# Reading a minibinder's interface with 7,8-dihydroneopterin aldolase

A tryptophan on a helix is the landmark of this site on 7,8-dihydroneopterin aldolase from Cellvibrionales, an enzyme of folate biosynthesis. Its broad ring offers a surface for nonpolar side chains, here those of a 64-residue minibinder.

Target sequence: MSLDRVHIEGLRTRAVIGCCGWERLVKQPLVFDIELFGDFSRAASTDDVTHALDYAAISSSVKTFVEASSFQLLEALIEAVARQLLDIAAVEKVNLRIRKPYAVADASVGISIERTRQ

Starting binder: SRREEEEIARVARRLKKYFPGLSPETALAVARYLVRGDIEVDIDKLSKKDVRQLARFVKRYYLD

Computed backbone of the complex, before any changes:
């Protein structure tokens, strides 16, 4: 079945991330791209905001969680964010990407995952 | 930009103030990394060991 999705692209955060001693003491920029999959037909038919995903609140919640976190690995951080998003009842699947824009000279590196509600 | 260069200079001066053993070149390189990378740090909370490790990282991976 084809699912619709809500995009939250380019969500800018700063967080403690990495294994090195100095990385434990600074907040580095992380950019999130989020796709939240679900059935949005009720919102579409009713034009009622209470039937829609509150992407502003979701974005704020993700930003708050990430900025308070101190994971060493991007893999662990992204998994934790995916779990938080899948706790939202209307969200059946997430696609999630983190970019670390300054991880290497002249490059942005990152990780992507896809997770479905079990 | 001029605002970015001014901020880099400010951060470099703070690094040298708190870590006087840093060469001007190293302080500038680290300052540039922190400012251009939009990295949030309290410089006065860093230890000498932290700064040395950060400088080594910057020199190895950012001054290519």

That tryptophan is the target's W22, and the binder meets it with Y33 from helix 2 and Q53, L54 and F57 from helix 3. The binder loop between those helices runs past the target's R14 and L25 to K27, while binder Y62 reaches the target loop from Y102 to A105.

Nothing here is measured in a lab: all structures and outcomes are computed predictions. Each variant is compared with the parent sequence, the best design up to that point. Mutations are always in the binder.

## D38W and E40P

Of the parent sequence and the D38W, E40P variant, the parent is the better predicted binder. Both loop acids form salt bridges with target R14, and E40 also pairs its backbone with target K27. The variant has no reliable pose, plausibly because both charges vanish and proline cannot donate a backbone hydrogen bond.

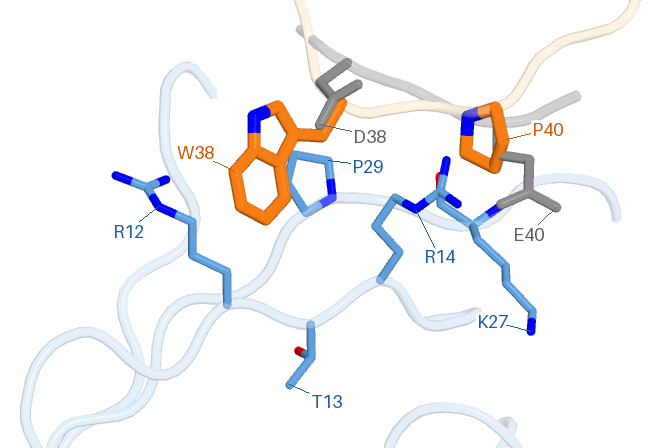
D38W and E40P near target R14, K27 and P29, with old side chains gray, new ones orange and target residues blue. Here and below, any dashes link polar atoms that lie close in one sampled model; the text counts only contacts that most of the models share.

## Y33E and E40D

Under Y33E and E40D, predicted binding is worse. Y33E trades a ring lying against target W22 for a charge, and E40D shortens the reach toward target R14. No pose emerges with confidence, and either change could be responsible.

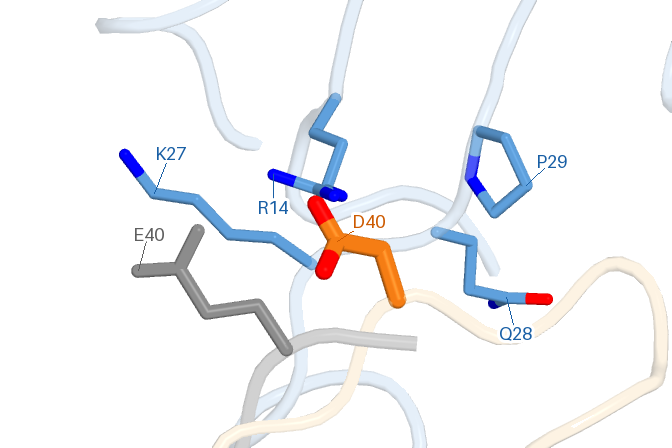
E40D, overlaid on the parent's pose, near target R14, K27, Q28 and P29.

## R36A, E40K, L54Y and Y62E

The binder carrying R36A, E40K, L54Y and Y62E is predicted to underperform the parent sequence. Its placement is uncertain. R36 only grazes target Y102, but the other mutations put a positive charge beside target R14, enlarge a side chain resting on W22, and remove the ring that meets Y102, V104 and A105.

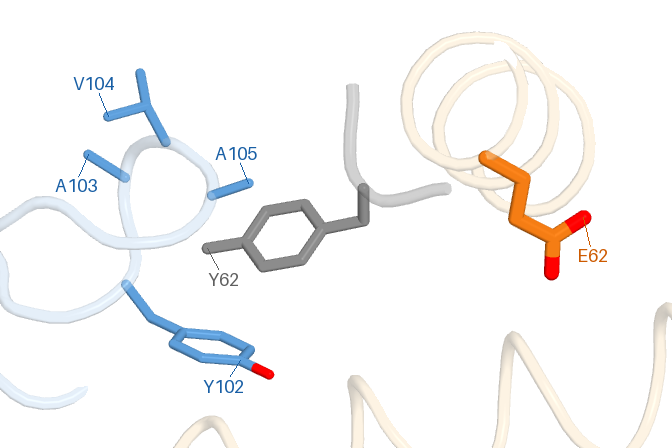
Y62E, overlaid on the parent's pose, beside target Y102 to A105.

## D38W and D50L

Relative to the parent sequence, D38W with D50L seems to disfavor the modelled complex. Leucine looks a reasonable neighbor for target L25, which D50 touches, yet no dependable pose results. Both D38W variants fare worse, hinting that the salt bridge to target R14 matters, though neither isolates it.

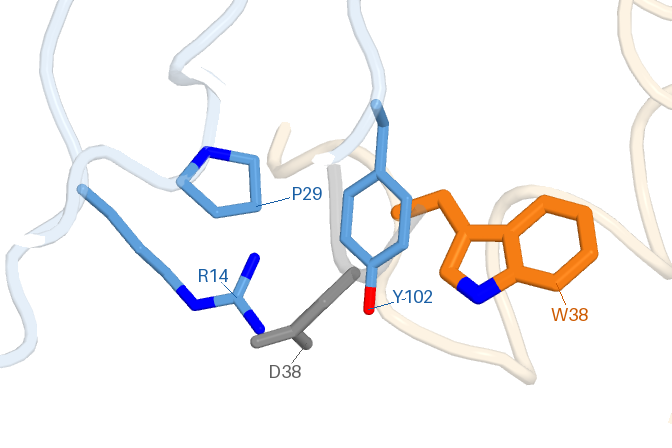
D38W near target R14, P29 and Y102.

## Y18L, G37A and L46F

The binder bearing Y18L, G37A and L46F is predicted to stick to the target better than the parent. In helix 2, alanine's methyl rests on target Y102, which glycine only brushes. In the loop, F46 covers target V26 as well as the L25 that leucine reaches. Position 18 makes no lasting contact either way. Fuller nonpolar packing probably helps, and all three mutations enter the parent sequence.

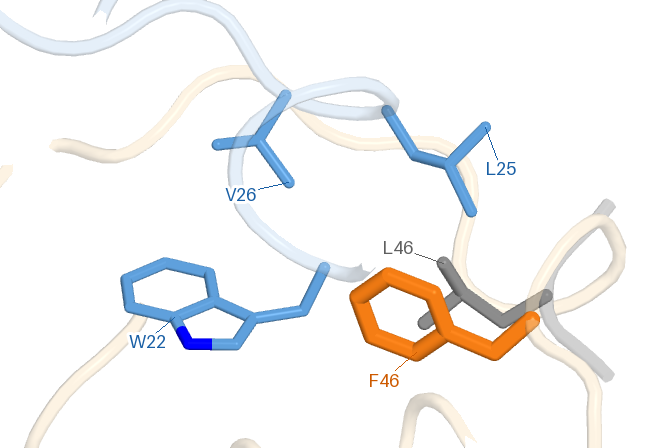
L46F beside target W22, L25 and V26.

## A37S, E40D and Q53Y

Between the parent sequence and the A37S, E40D, Q53Y variant, the prediction favors the parent. S37 still meets target Y102, and D40 keeps the backbone bond to K27 but stops packing against it. Q53 lies against target C20 and W22 and hydrogen-bonds to the backbone of G21 and W22, whereas tyrosine merely skims W22. Binder Y62 also loses its bond to target V104. The thinner interface may explain the decline.

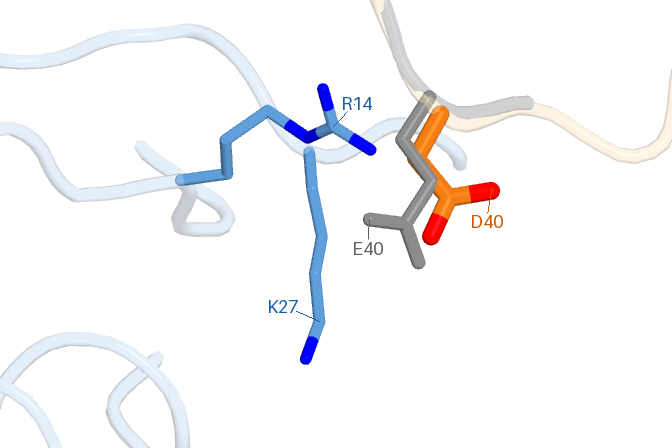
E40D beside target R14 and K27.

## E40I, D50H and Y61E

With E40I, D50H and Y61E, predicted binding is about unchanged, so the parent sequence stays. I40 leans on target R14 and keeps the K27 backbone bond, H50 spreads over G21, W22 and L25, and E61 bonds to the backbone of A105. Meanwhile binder Y33 and Q53 stop packing on W22, among other shifts. Gains and losses may cancel, but position 40 evidently need not always be acidic.

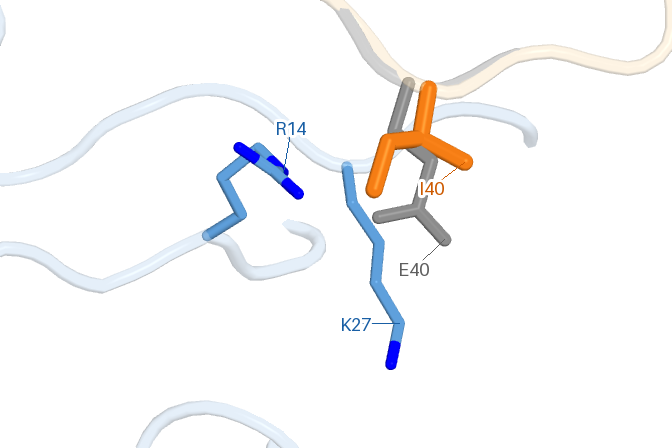
E40I beside target R14 and K27.

## A37V, E40K, K45F and D50F

This variant, with A37V, E40K, K45F and D50F, falls far short of the parent in predicted binding. It has no trustworthy pose. Valine may crowd target Y102, lysine may repel R14, and the two phenylalanines add bulk near L25, but these effects cannot be separated.

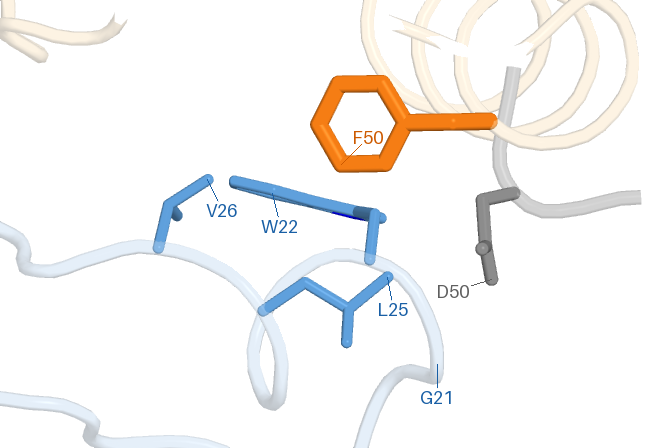
D50F near target G21, W22, L25 and V26.

## Y33K, Q53T and Y62R

Together, Y33K, Q53T and Y62R appear to disfavor the computed complex strongly. In the parent, both tyrosines hydrogen-bond to the backbone of target Y102, with Y33 also resting on W22 and Y62 on V104 and A105. Flexible cations are poor substitutes for such rings, and threonine may be too short to reach target G21. The variant cannot be placed reliably.

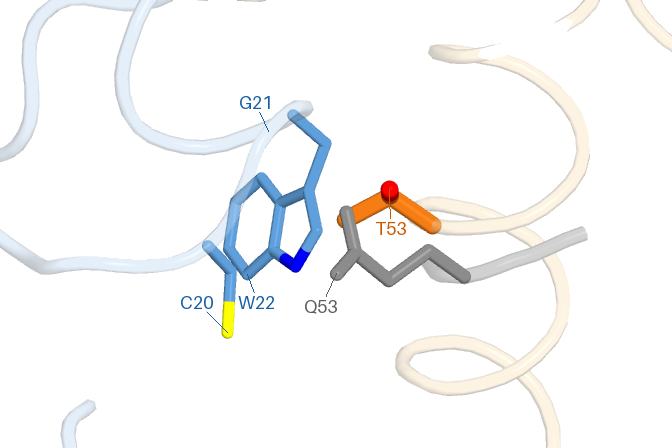
Q53T, overlaid on the parent's pose, near target C20, G21 and W22.

## R32M and Q53E

With R32M and Q53E, the binder is expected to hold the target far better than the parent does. Position 32 has no steady contact before or after. E53 retains only the bond to the backbone of target G21, where a carboxylate can accept a hydrogen bond from an amide.

Elsewhere, binder Y33 shifts its packing from target W22 to Y102, and Y61 settles on Y102 and A103, while D38 loses its backbone bond to R14 and D50 leaves L25. The binder may be seated better, though the contacts do not readily explain so large a gain. Both mutations carry forward.

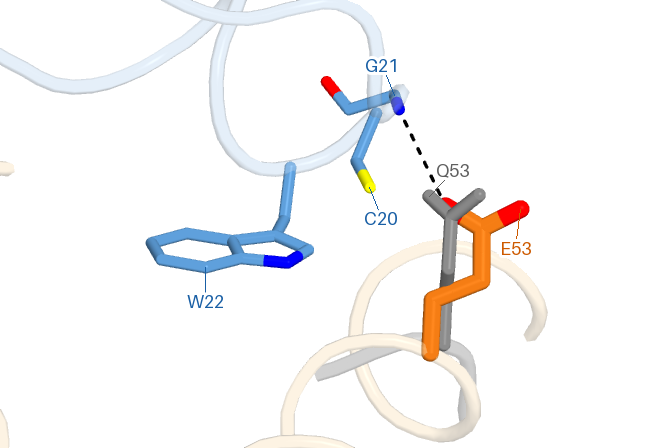
Q53E beside target C20, G21 and W22.

## A37S, E53K, F57W and Y61R

Of the parent sequence and the A37S, E53K, F57W, Y61R variant, the parent is by far the better predicted binder. Lysine cannot accept a hydrogen bond as E53 can at target G21, and tryptophan may crowd W22. Arginine removes the ring lying along target Y102 to A105, while serine adds polarity beside Y102. Without a credible pose, these remain guesses.

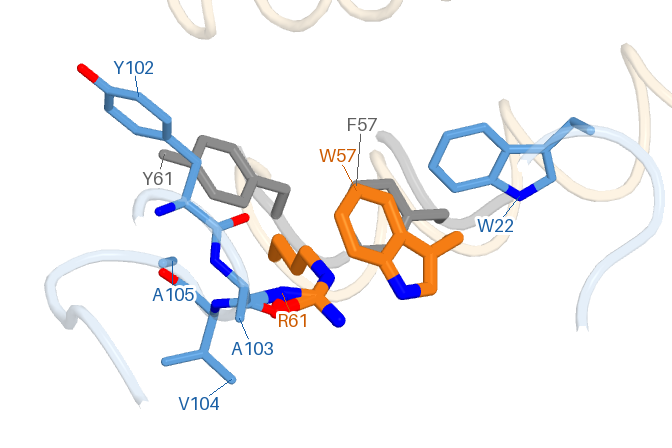
Y61R and F57W near target W22 and Y102 to A105.

## S47G, K48P, D50Q and R56E

Under S47G, K48P, D50Q and R56E, predicted binding improves. Only position 50 touches the target steadily: aspartate meets W22, while the longer, neutral glutamine spans W22 and L25. Binder E53 also gains a bond to the backbone of target W22. Glycine and proline might help shape the start of helix 3, so credit cannot go to Q50 alone. All four join the parent sequence.

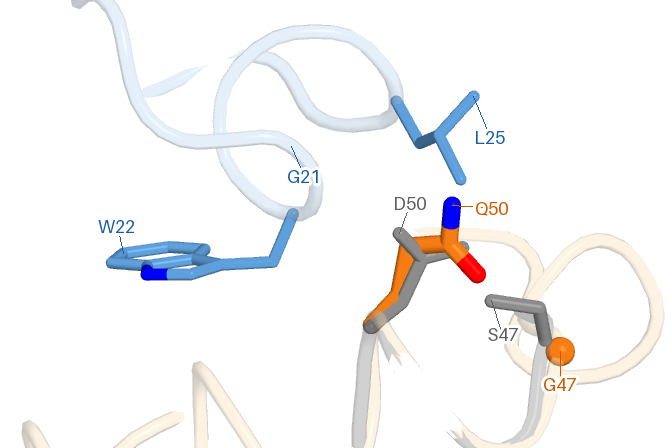
D50Q and S47G near target G21, W22 and L25.

## V41A and I43V

The binder carrying V41A and I43V roughly matches the parent in predicted binding, and neither mutation is kept. Alanine still reaches target V26, position 43 stays clear of the interface, and binder Q50 picks up target G21. A small side chain seems sufficient at position 41.

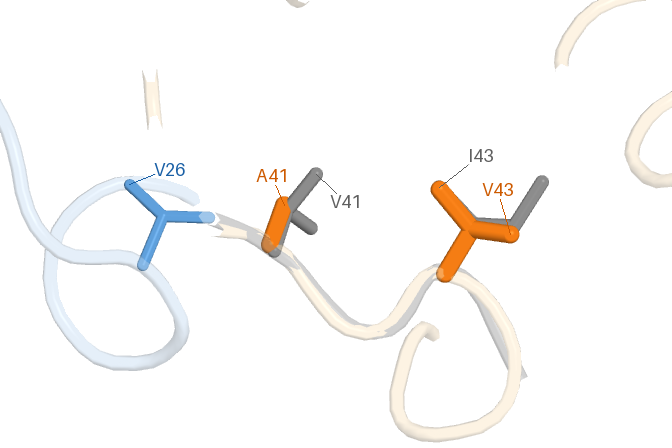
V41A and I43V near target V26.

## D38E, E53L and Y61H

Relative to the parent sequence, D38E, E53L and Y61H seem to weigh heavily against the modelled complex. E38 keeps the salt bridge to target R14 and adds a backbone bond, though binder E40 loses its own bridge and I39 leaves target Q28. Leucine cannot make E53's bonds to target G21 and W22, and H61 only grazes A105 where tyrosine covers Y102 to A105. These losses likely outweigh binder Y62's new contacts with that loop.

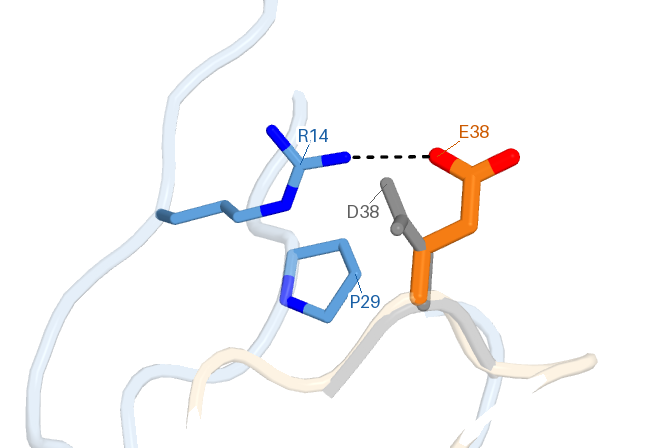
D38E beside target R14 and P29.

## Y33L, I39V, E40F and L54I

The binder bearing Y33L, I39V, E40F and L54I is predicted to stick far less well than the parent. Its pose is unresolved. The mutations remove the hydroxyl available to bond with target Y102 and a salt bridge to R14, shorten the side chain on V26 and Q28, and reshape another on W22. Even conservative swaps may add to the cost.

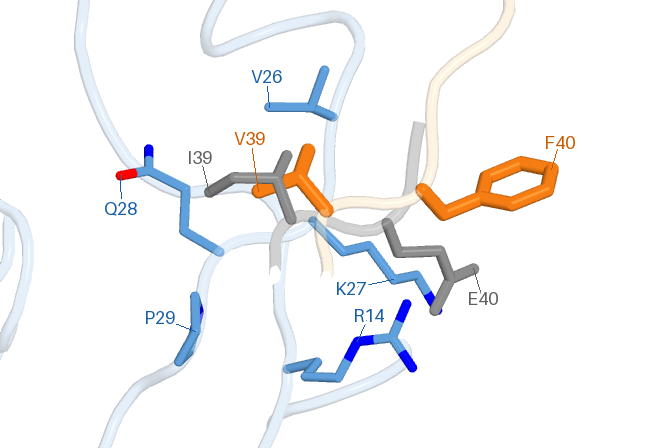
I39V and E40F near target R14 and V26 to P29.

## E40K, K45E and F46Y

Between the parent sequence and the E40K, K45E, F46Y variant, the parent is predicted to bind much better. Y46 keeps target L25 and V26 and adds packing and a hydrogen bond at W22, while position 45 remains marginal. K40, however, loses both the R14 salt bridge and the K27 backbone pairing, and binder I39 leaves target Q28. Charge repulsion may dislodge the loop, which would fit the poor showing of every E40K variant.

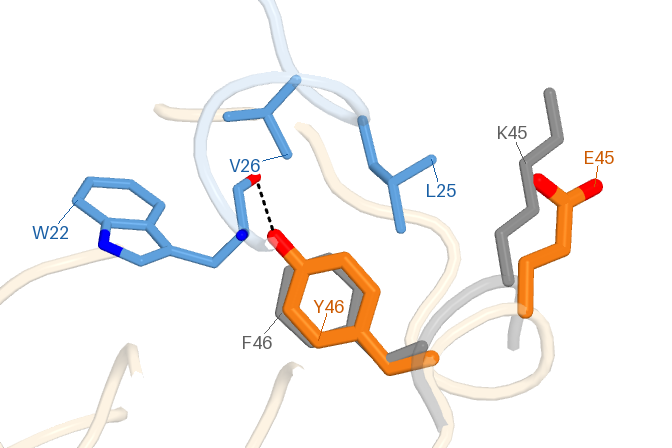
F46Y and K45E near target W22, L25 and V26.

## R36L, I39R and L54V

With R36L, I39R and L54V, computed binding is far worse. R36 has little contact to lose, but I39R puts a charge where isoleucine fits against target V26 and Q28, and L54V shortens a contact with W22. Disrupted packing is a plausible cause, although no firm pose confirms it.

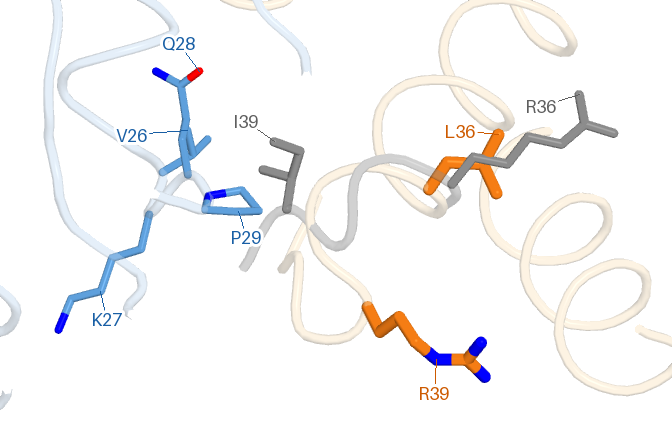
I39R and R36L, overlaid on the parent's pose, near target V26 to P29.

## P24D, V41A and K59R

This variant, with P24D, V41A and K59R, performs about as well as the parent in predicted binding, and the parent stays. Positions 24 and 59 make no sustained target contact, and A41 again preserves the contact with target V26.

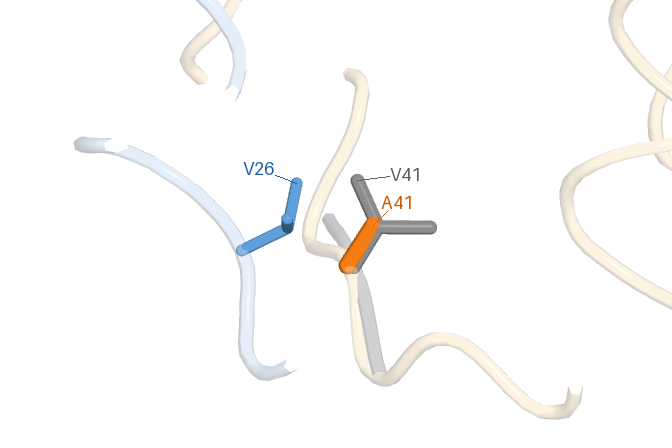
V41A beside target V26.

## E40F, F46N and Q50S

Compared with the parent sequence, E40F, F46N and Q50S seem to disfavor predicted binding sharply. Phenylalanine cannot form a salt bridge with target R14, and the smaller, polar N46 and S50 probably leave target W22, L25 and V26 less covered. No convincing pose is found.

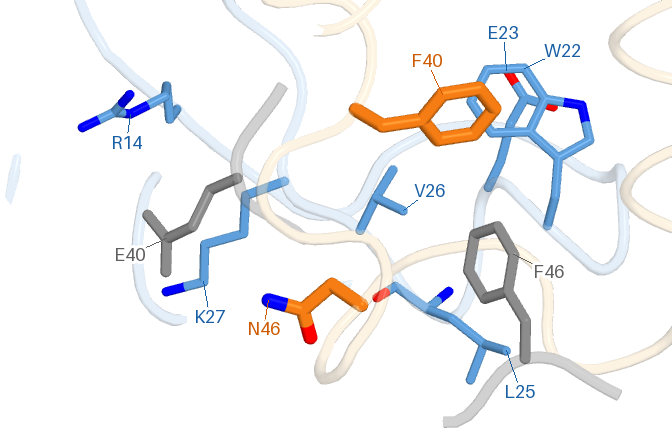
E40F and F46N, overlaid on the parent's pose, near target R14, W22 and L25 to K27.

## What this target wants from a binder

The best design combines Y18L, R32M, G37A, L46F, S47G, K48P, D50Q, Q53E and R56E. It is predicted to bind far better than the starting binder, with a confidently modelled interface.

Final binder: SRREEEEIARVARRLKKLFPGLSPETALAVAMYLVRADIEVDIDKFGPKQVRELAEFVKRYYLD

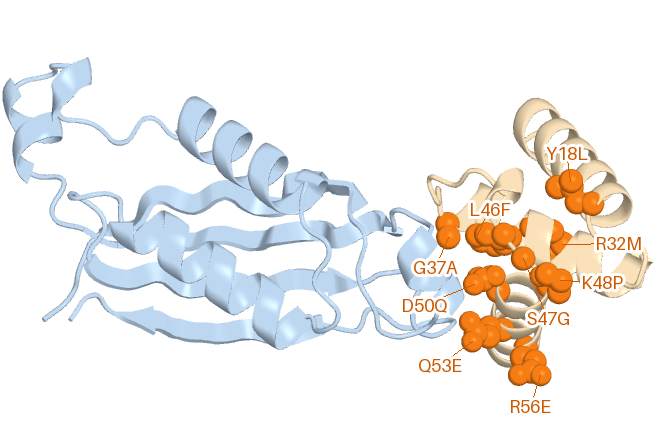
The final complex, with the target pale blue, the binder pale orange and side chains that differ from the start as orange spheres.

Because mutations come in groups, preferences at single positions are inferences. Around target W22, L25 and V26, the predictions favor nonpolar cover from binder I39, F46, L54 and F57, with Q50 alongside and valine or alanine at 41. Against the target's Y102 to A105 loop, they favor tyrosines at 33 and 61 and a small alanine at 37.

The favored polar anchors are binder E53, bonding to the backbone of target G21 and W22, and the acids at 38 and 40, facing R14. Position 40 also pairs its backbone with target K27, a bond retained in the tolerated isoleucine variant.

The predictions argue against positive charge at binder positions 39, 40 and 53, tryptophan at 38, and swaps that strip away the tyrosine rings or shrink the side chains at 46 and 54.